The target was an archaeal UPF0033 domain-containing protein, possibly a single domain of the full chain. Its site spanned helices and neighboring loops, with a mix of nonpolar and charged side chains.

Target sequence: MAEETKPTKIIDARGSYCPGPLMELIKNYKQAKTGDVISLYSSDSGTKTDAPAWIKKSGNELIGVYDRDGYFEIVLKKTRQ

Starting binder, a 123-residue nanobody: EVQLVESGGGVVQPGGSLRLSCAASGFTLEDFNVYWYRQAAGIERELIASITDGGKIDYVDSVKGRFTISRDNSENTMYLQMNSLRAEDTGLYYCAALQFLISDDDDGVLYYWGQGTLVTVSS

Predicted complex (target, then binder):
Amino acid sequence: MAEETKPTKIIDARGSYCPGPLMELIKNYKQAKTGDVISLYSSDSGTKTDAPAWIKKSGNELIGVYDRDGYFEIVLKKTRQ
Amino acid sequence: EVQLVESGGGVVQPGGSLRLSCAASGFTLEDFNVYWYRQAAGIERELIASITDGGKIDYVDSVKGRFTISRDNSENTMYLQMNSLRAEDTGLYYCAALQFLISDDDDGVLYYWGQGTLVTVSS
């Protein structure tokens, strides 16, 4: 299955820089249920580094980091209980 | 009081060198991921160099081989050695520090920025 997983929540943080997008990701993650898929949109290069690192260190699944037209999409699945 | 304070910026000729310092107070820099960002006029702030708390160092391609990030934990300070400077390197240079706060009950970040130090590369 090459189709992207449909996210439970999309966070559009384009137009802010670190730590804004990561803080929005963490805020929404705390409200999410285990199994939820969250997409983060950001154009900030710091976030492209920090959000995947946070996802891995927090014990969650990094589905992927995708280059889009002028921004990055970072997708996590909440797997930590 | 928590602070990051950059110093070492100035005016330099193309091909020249500068060493930037970022001194931390009120927290222990060793426990943080540390970063240098730069912002040229009319451009968004960009990450150029980083050291993780585990010691992994990364650079963007535009500075590889010219810039060196380092950390001296005994002085609670990090540095950016900039060699072979070009006009395109002109901008405001910021240091930043990030610590992930990960626990069973709560997640968050500690994130601190400096005020920036200006580097001008001009003939």

All structures were computed, and every statement about binding came from a prediction for the interface rather than a measurement. Residues are numbered sequentially along each chain, without an antibody scheme.

At the start, CDR3 made most of the contacts, reaching from the target's Cys18 and Pro19 loop across the helices to Arg80. CDR1 met target Asp50, CDR2 met target Lys57, and the framework lay against the target near Tyr17 and Ser45.

The first variant changed binder Val109 to Asp, in CDR3, and was predicted to weaken binding greatly. The valine had rested against target Leu22, and with aspartate the model found no reliable pose. A carboxylate probably could not make up for the water it would lose against that nonpolar surface.

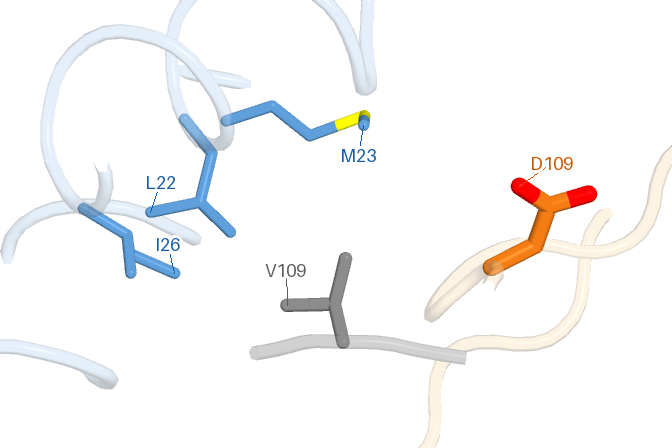
Val109 to Asp, overlaid on the earlier design's pose, with the old side chain in gray, the new one in orange and target Leu22, Met23 and Ile26 in blue. Here and below, any dashes link polar atoms that lie close in one sampled model; only those that persist from model to model count as bonds in the text.

Phe100 to Lys, also in CDR3, was strongly disfavored by the calculation. The ring had sat among target Leu22, Ala53, Trp54 and Lys57, whereas the variant could not be placed with confidence. Lysine presumably gave up the aromatic packing while bringing a positive charge close to that of target Lys57.

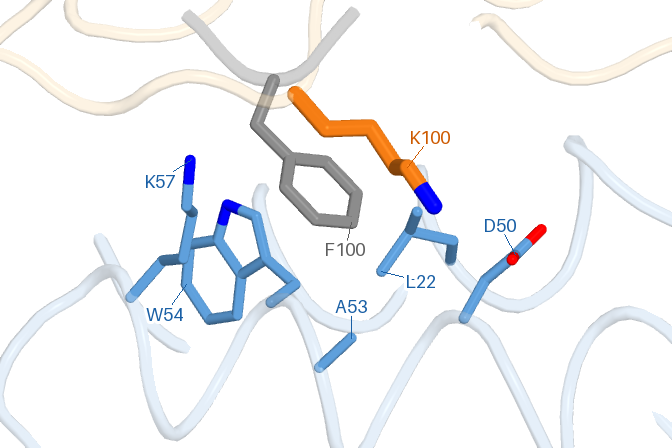
Phe100 to Lys, with target Leu22, Asp50, Ala53, Trp54 and Lys57.

Changing Tyr111 to Phe, late in CDR3, was predicted to strengthen binding, and this became the best design so far. Both rings lay against target Cys18 and Pro19, so the hydroxyl appeared dispensable on this largely nonpolar loop. Elsewhere, binder Tyr35 gained packing against target Asp50, and binder Val109 against target Met23, suggesting that the interface had settled more closely.

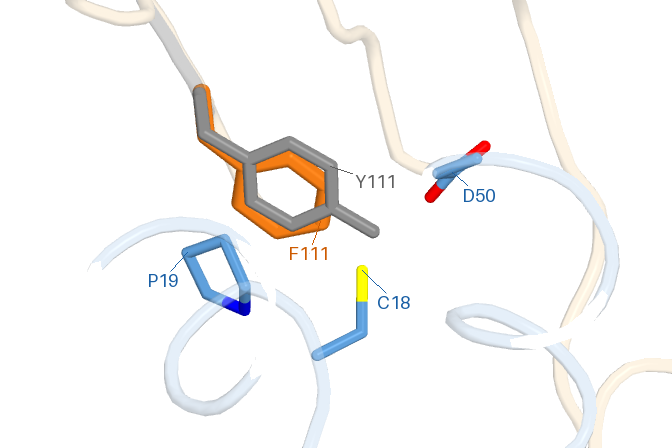
Tyr111 to Phe, with target Cys18, Pro19 and Asp50.

With Phe111 in place, Asn33 to Ser in CDR1 left predicted binding about the same. Neither side chain made a lasting contact with the target, which probably explained the indifference. Asn33 stayed.

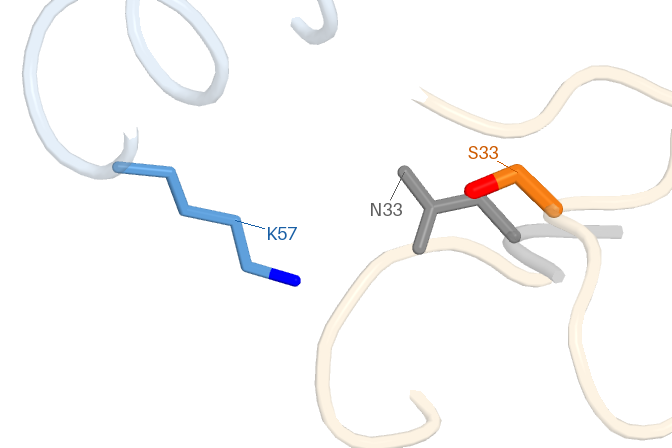
Asn33 to Ser, with target Lys57.

Phe100 to Ile made the nanobody less likely to bind, by the model. Isoleucine still met target Ala53, Trp54 and Lys57 but no longer reached Leu22. Binder Tyr35 and Leu98 also lost their packing against target Asp50, and new framework hydrogen bonds to target Asp44 and Tyr17 did not compensate. Hydrophobicity alone seemed insufficient without the reach of the ring.

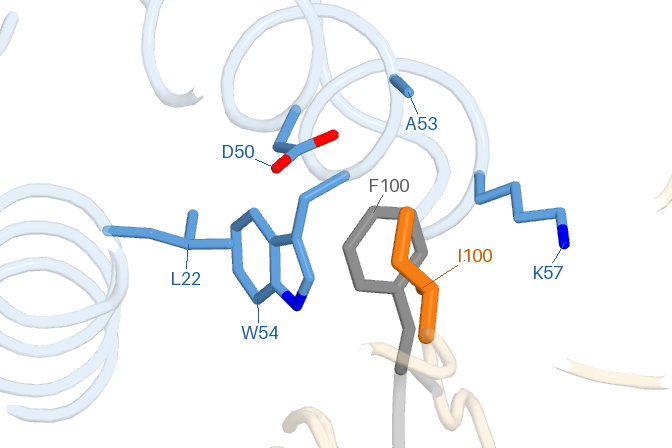
Phe100 to Ile, among target Leu22, Ala53, Trp54 and Lys57.

The calculation heavily disfavored Val109 to Pro. In the best design so far, the valine touched both Leu22 and Met23 of the target, but the proline variant had no dependable binding mode. Although nonpolar, proline restricts the backbone and lacks an amide hydrogen, so it may have distorted this stretch of CDR3.

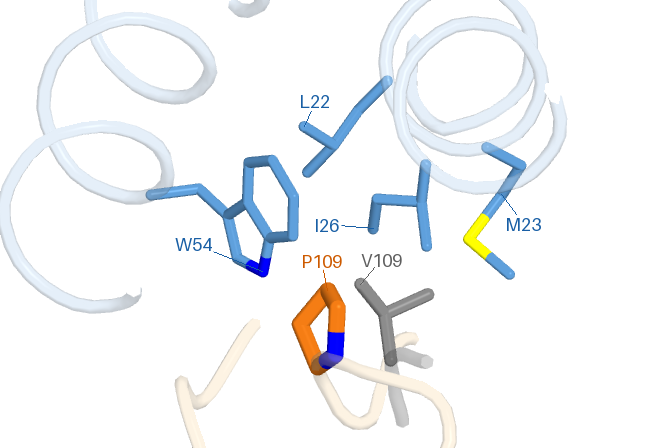
Val109 to Pro, with target Leu22, Met23, Ile26 and Trp54.

The next variant combined Asp58 to Asn in CDR2 with Ser103 to Gly and Phe111 to Tyr in CDR3, and was predicted to weaken binding. Binder position 58 had no stable contact either way. Gly103 made a backbone hydrogen bond to target Arg80, which serine had only grazed, and Tyr111 kept the packing against target Cys18 and Pro19. Undoing the earlier gain at 111 was a plausible cause, though the edits were not separated here.

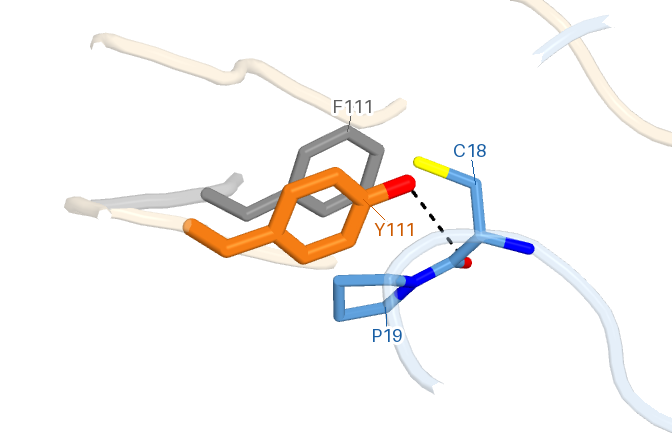
Phe111 to Tyr, beside target Cys18 and Pro19.

Asp106 to His, in CDR3, made no appreciable difference to the calculation and was not kept. The aspartate had formed a salt bridge with target Lys30 in the starting design, but in the best design so far it only brushed that residue, so there was probably little to lose. Histidine held no regular contact, while binder Tyr37 gained a hydrogen bond to target Asp44 and binder Phe100 gained packing against target Asp50.

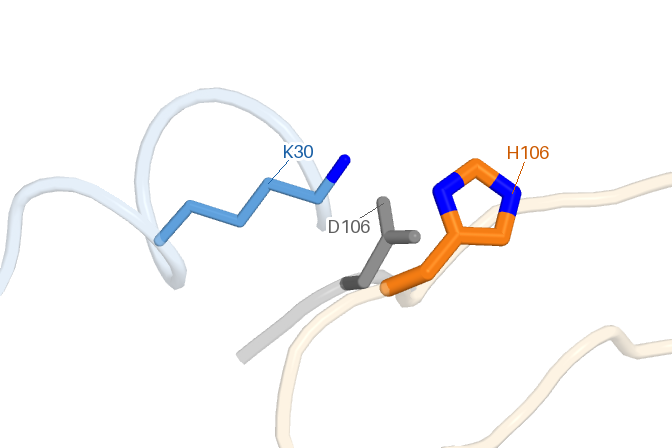
Asp106 to His, with target Lys30.

In CDR1, Tyr35 to Trp was disfavored by the calculation. Tyrosine had both leaned on target Asp50 and hydrogen-bonded to it. Tryptophan kept the packing and reached target Cys18 but lost the hydrogen bond, suggesting that a polar partner for the carboxylate mattered more than added surface.

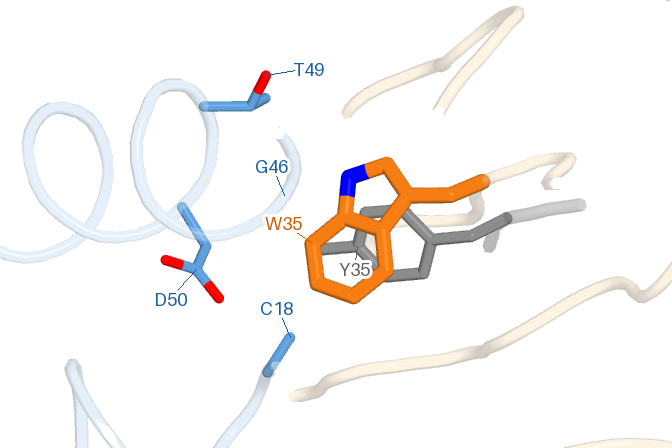
Tyr35 to Trp, with target Cys18, Gly46, Thr49 and Asp50.

Together, the CDR3 edits Asp107 to Tyr, Gly108 to Trp and Phe111 to Ile were predicted to weaken binding. Tyr107 kept the backbone hydrogen bond to target Lys30 and spread over Tyr29, Lys30, Trp54, Ser58 and Arg80, but replaced the salt bridge to Arg80 with a hydrogen bond. Trp108 found no lasting partner where glycine had skimmed target Ile26, and Ile111 stayed on target Cys18 and Pro19. Binder Asp104 took over the pairing with target Arg80, while binder Leu98 came off target Asp50. These mixed changes did not single out a cause.

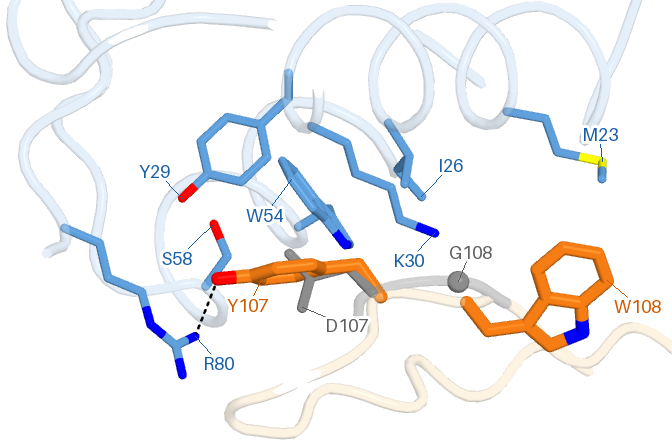
Asp107 to Tyr and Gly108 to Trp, with target Ile26, Tyr29, Lys30, Trp54, Ser58 and Arg80.

A variant carrying Tyr35 to Asn, along with Leu98 to Tyr and Asp105 to Asn in CDR3, was far less likely to bind, by the model. No convincing complex emerged. Asp105 had made no consistent contact, but Tyr35 and Leu98 had both met target Asp50. Shortening one while enlarging the other may have spoiled the fit around that carboxylate.

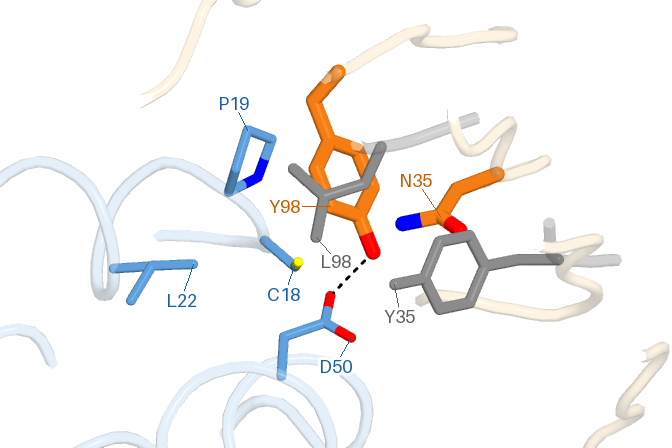
Leu98 to Tyr and Tyr35 to Asn, with target Cys18, Pro19, Leu22 and Asp50.

Phe100 to Lys, Ser103 to Gln and Gly108 to Ile were jointly predicted to weaken binding sharply, and the pose became uncertain. Ser103 and Gly108 had made only glancing contact with target Arg80 and Ile26, respectively. Lys100 alone had already been severely disfavored, so it could have accounted for the result, leaving the other edits hard to judge.

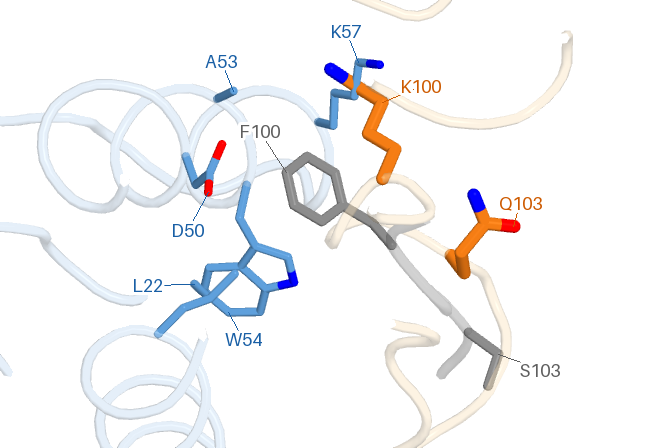
Phe100 to Lys and Ser103 to Gln, overlaid on the earlier design's pose, with target Leu22, Ala53, Trp54 and Lys57.

Another CDR3 combination, Leu98 to Val, Ile102 to Tyr and Asp107 to Gly, was strongly disfavored by the calculation. Leu98 had rested on target Asp50, Ile102 had covered target Trp54, Lys57 and Ser58, and Asp107 had engaged target Lys30, Trp54 and Arg80. The model could not settle on a pose for the variant. Altered packing, loss of the salt bridge and a looser backbone could each have contributed.

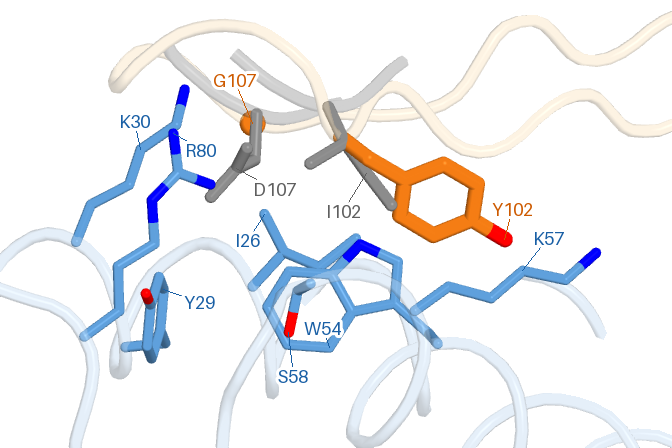
Ile102 to Tyr and Asp107 to Gly, with target Lys30, Trp54, Lys57, Ser58 and Arg80.

With Phe100 to Trp, the nanobody was much less likely to bind, by the model. The indole touched target Leu22, Trp54 and Lys57, but traded Ala53 for Asp50. Binder Leu98 lost its contact with target Asp50, as did binder Val109 with target Leu22. The larger ring probably crowded its neighbors, and taken with the isoleucine and lysine variants, this pointed to a space closely matched to phenylalanine.

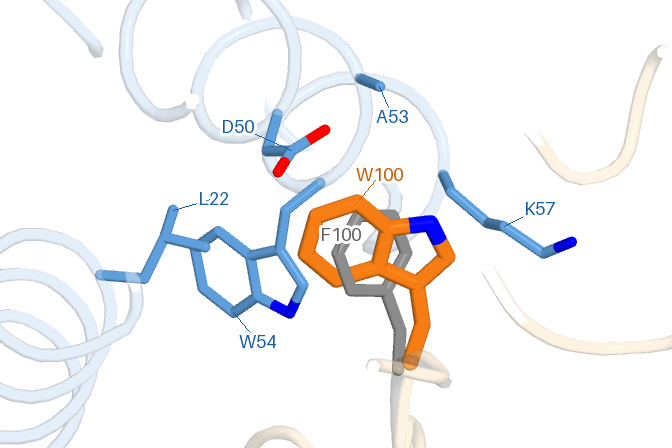
Phe100 to Trp, among target Leu22, Asp50, Ala53, Trp54 and Lys57.

Tyr35 to Lys was favored by the calculation and joined Phe111 in the best design so far. A salt bridge to target Asp50 replaced the tyrosine's hydrogen bond and packing, and framework Trp113 gained packing against target Cys18. A flexible, positively charged side chain apparently suited the carboxylate better than either aromatic ring had.

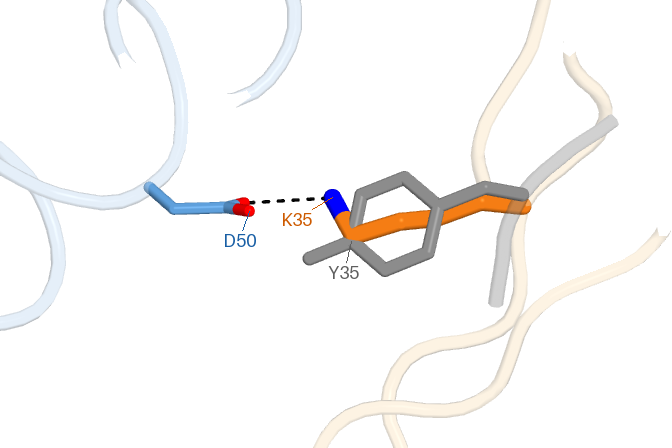
Tyr35 to Lys, with target Asp50.

On that background, Thr52 to Ser in CDR2, with Gln99 to Lys and Ser103 to Arg in CDR3, was predicted to strengthen binding, and all were carried forward. Positions 52 and 99 had no persistent target contact before or after. Arg103 made a backbone hydrogen bond to target Arg80, which serine had scarcely reached. Binder Asp107 gained a hydrogen bond to target Trp54 as binder Ile102 left that ring. The loop may have seated better, but no single edit could be credited.

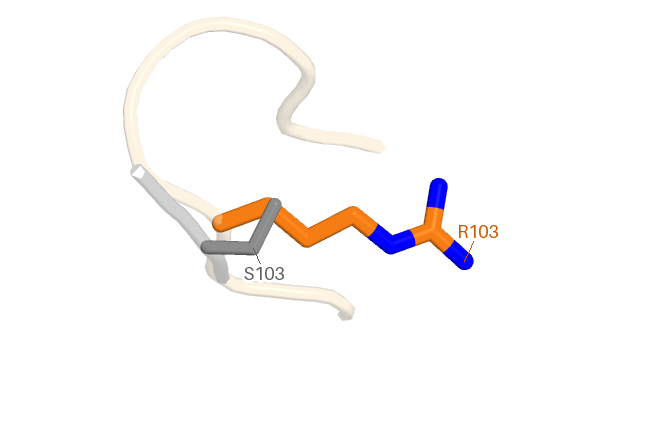
Ser103 to Arg, with no target residue near enough to be drawn.

Asp106 to Ser was disfavored relative to this best design so far. Here the aspartate formed a salt bridge with target Lys30, and serine offered no stable contact in its place. The hydrogen bonds from binder Arg103 to target Arg80 and binder Asp107 to target Trp54 also disappeared, although binder Ile102 returned to Trp54. Unlike the earlier histidine edit, this one removed an engaged charge pair, which may explain the different outcomes.

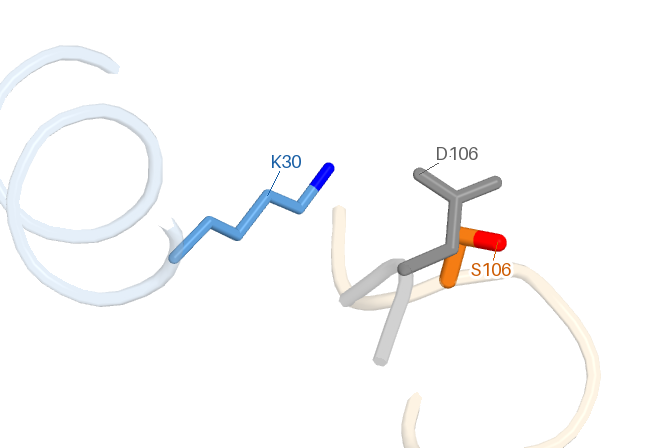
Asp106 to Ser, with target Lys30.

Combining Lys35 to Tyr, Asp58 to Asn and Phe111 to Tyr made binding less likely, by the model. The salt bridge to target Asp50 reverted to a hydrogen bond and packing, Tyr111 kept target Pro19 but lost Cys18, and Asn58 merely grazed target Thr49. The framework gained contacts with target Asp44 and Tyr17 while losing those with Ser45 and Gly46. The result was consistent with reversing two individually favored edits.

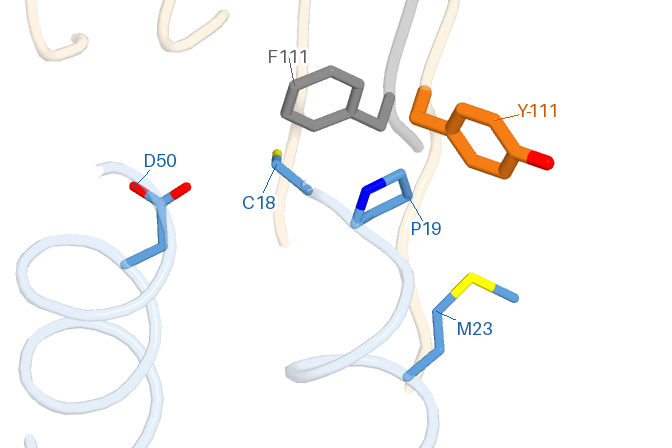
Phe111 to Tyr, with target Cys18, Pro19, Met23 and Asp50.

Leu98 to His was predicted to weaken binding. Histidine kept the packing against target Asp50 and added a hydrogen bond to it, so the contacts did not explain the loss. Possibly, with binder Lys35 already paired to that carboxylate, another polar group cost more to bury than it returned.

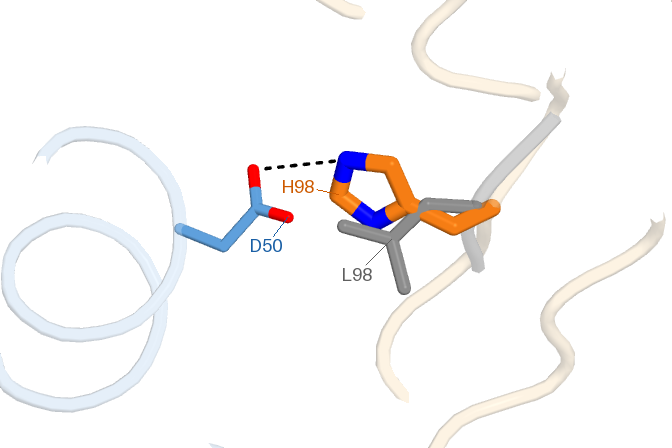
Leu98 to His, with target Asp50.

The best design overall carried Tyr35 to Lys, Thr52 to Ser, Gln99 to Lys, Ser103 to Arg and Tyr111 to Phe. By the model, it was far more likely to bind than the starting nanobody, and its interface was predicted with confidence.

Its sequence: EVQLVESGGGVVQPGGSLRLSCAASGFTLEDFNVKWYRQAAGIERELIASISDGGKIDYVDSVKGRFTISRDNSENTMYLQMNSLRAEDTGLYYCAALKFLIRDDDDGVLFYWGQGTLVTVSS

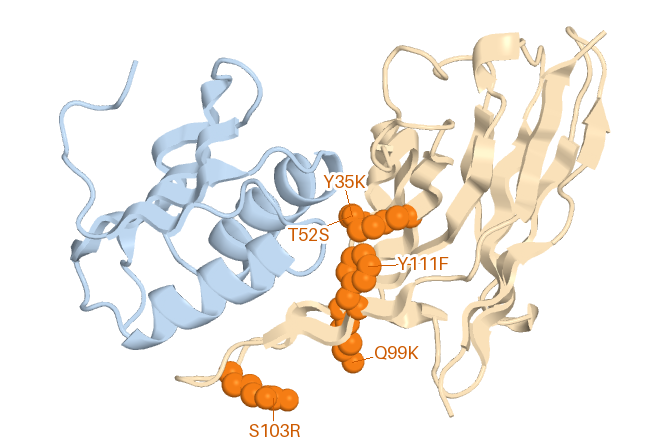
The whole final complex, with the target in pale blue, the binder in pale orange and the side chains that differ from the start as orange spheres.

Against this target, the predictions favored a closely fitted nonpolar center supplied by CDR3. That meant phenylalanine at binder position 100 against target Leu22, Ala53, Trp54 and Lys57, valine at 109 against target Leu22, and phenylalanine rather than tyrosine at 111 against target Cys18 and Pro19. Leucine was preferred to histidine at binder position 98.

Around that center they favored complementary charges, most clearly lysine at binder position 35 for target Asp50, and aspartate at 106 when it engaged target Lys30. The best design also paired binder Asp53 with target Lys57 and binder Asp107 with target Arg80, with support from Ile102, the backbone hydrogen bond at 103, and framework Tyr37, Leu47 and Trp113, though none of these was tested alone.

The predictions argued against a smaller, larger or charged replacement for Phe100, aspartate or proline at 109, and bulk at 35 that sacrificed the polar bond to target Asp50. Added contacts alone were a poor guide, and the favored designs kept the nonpolar fit intact while giving the target's charged residues suitable partners.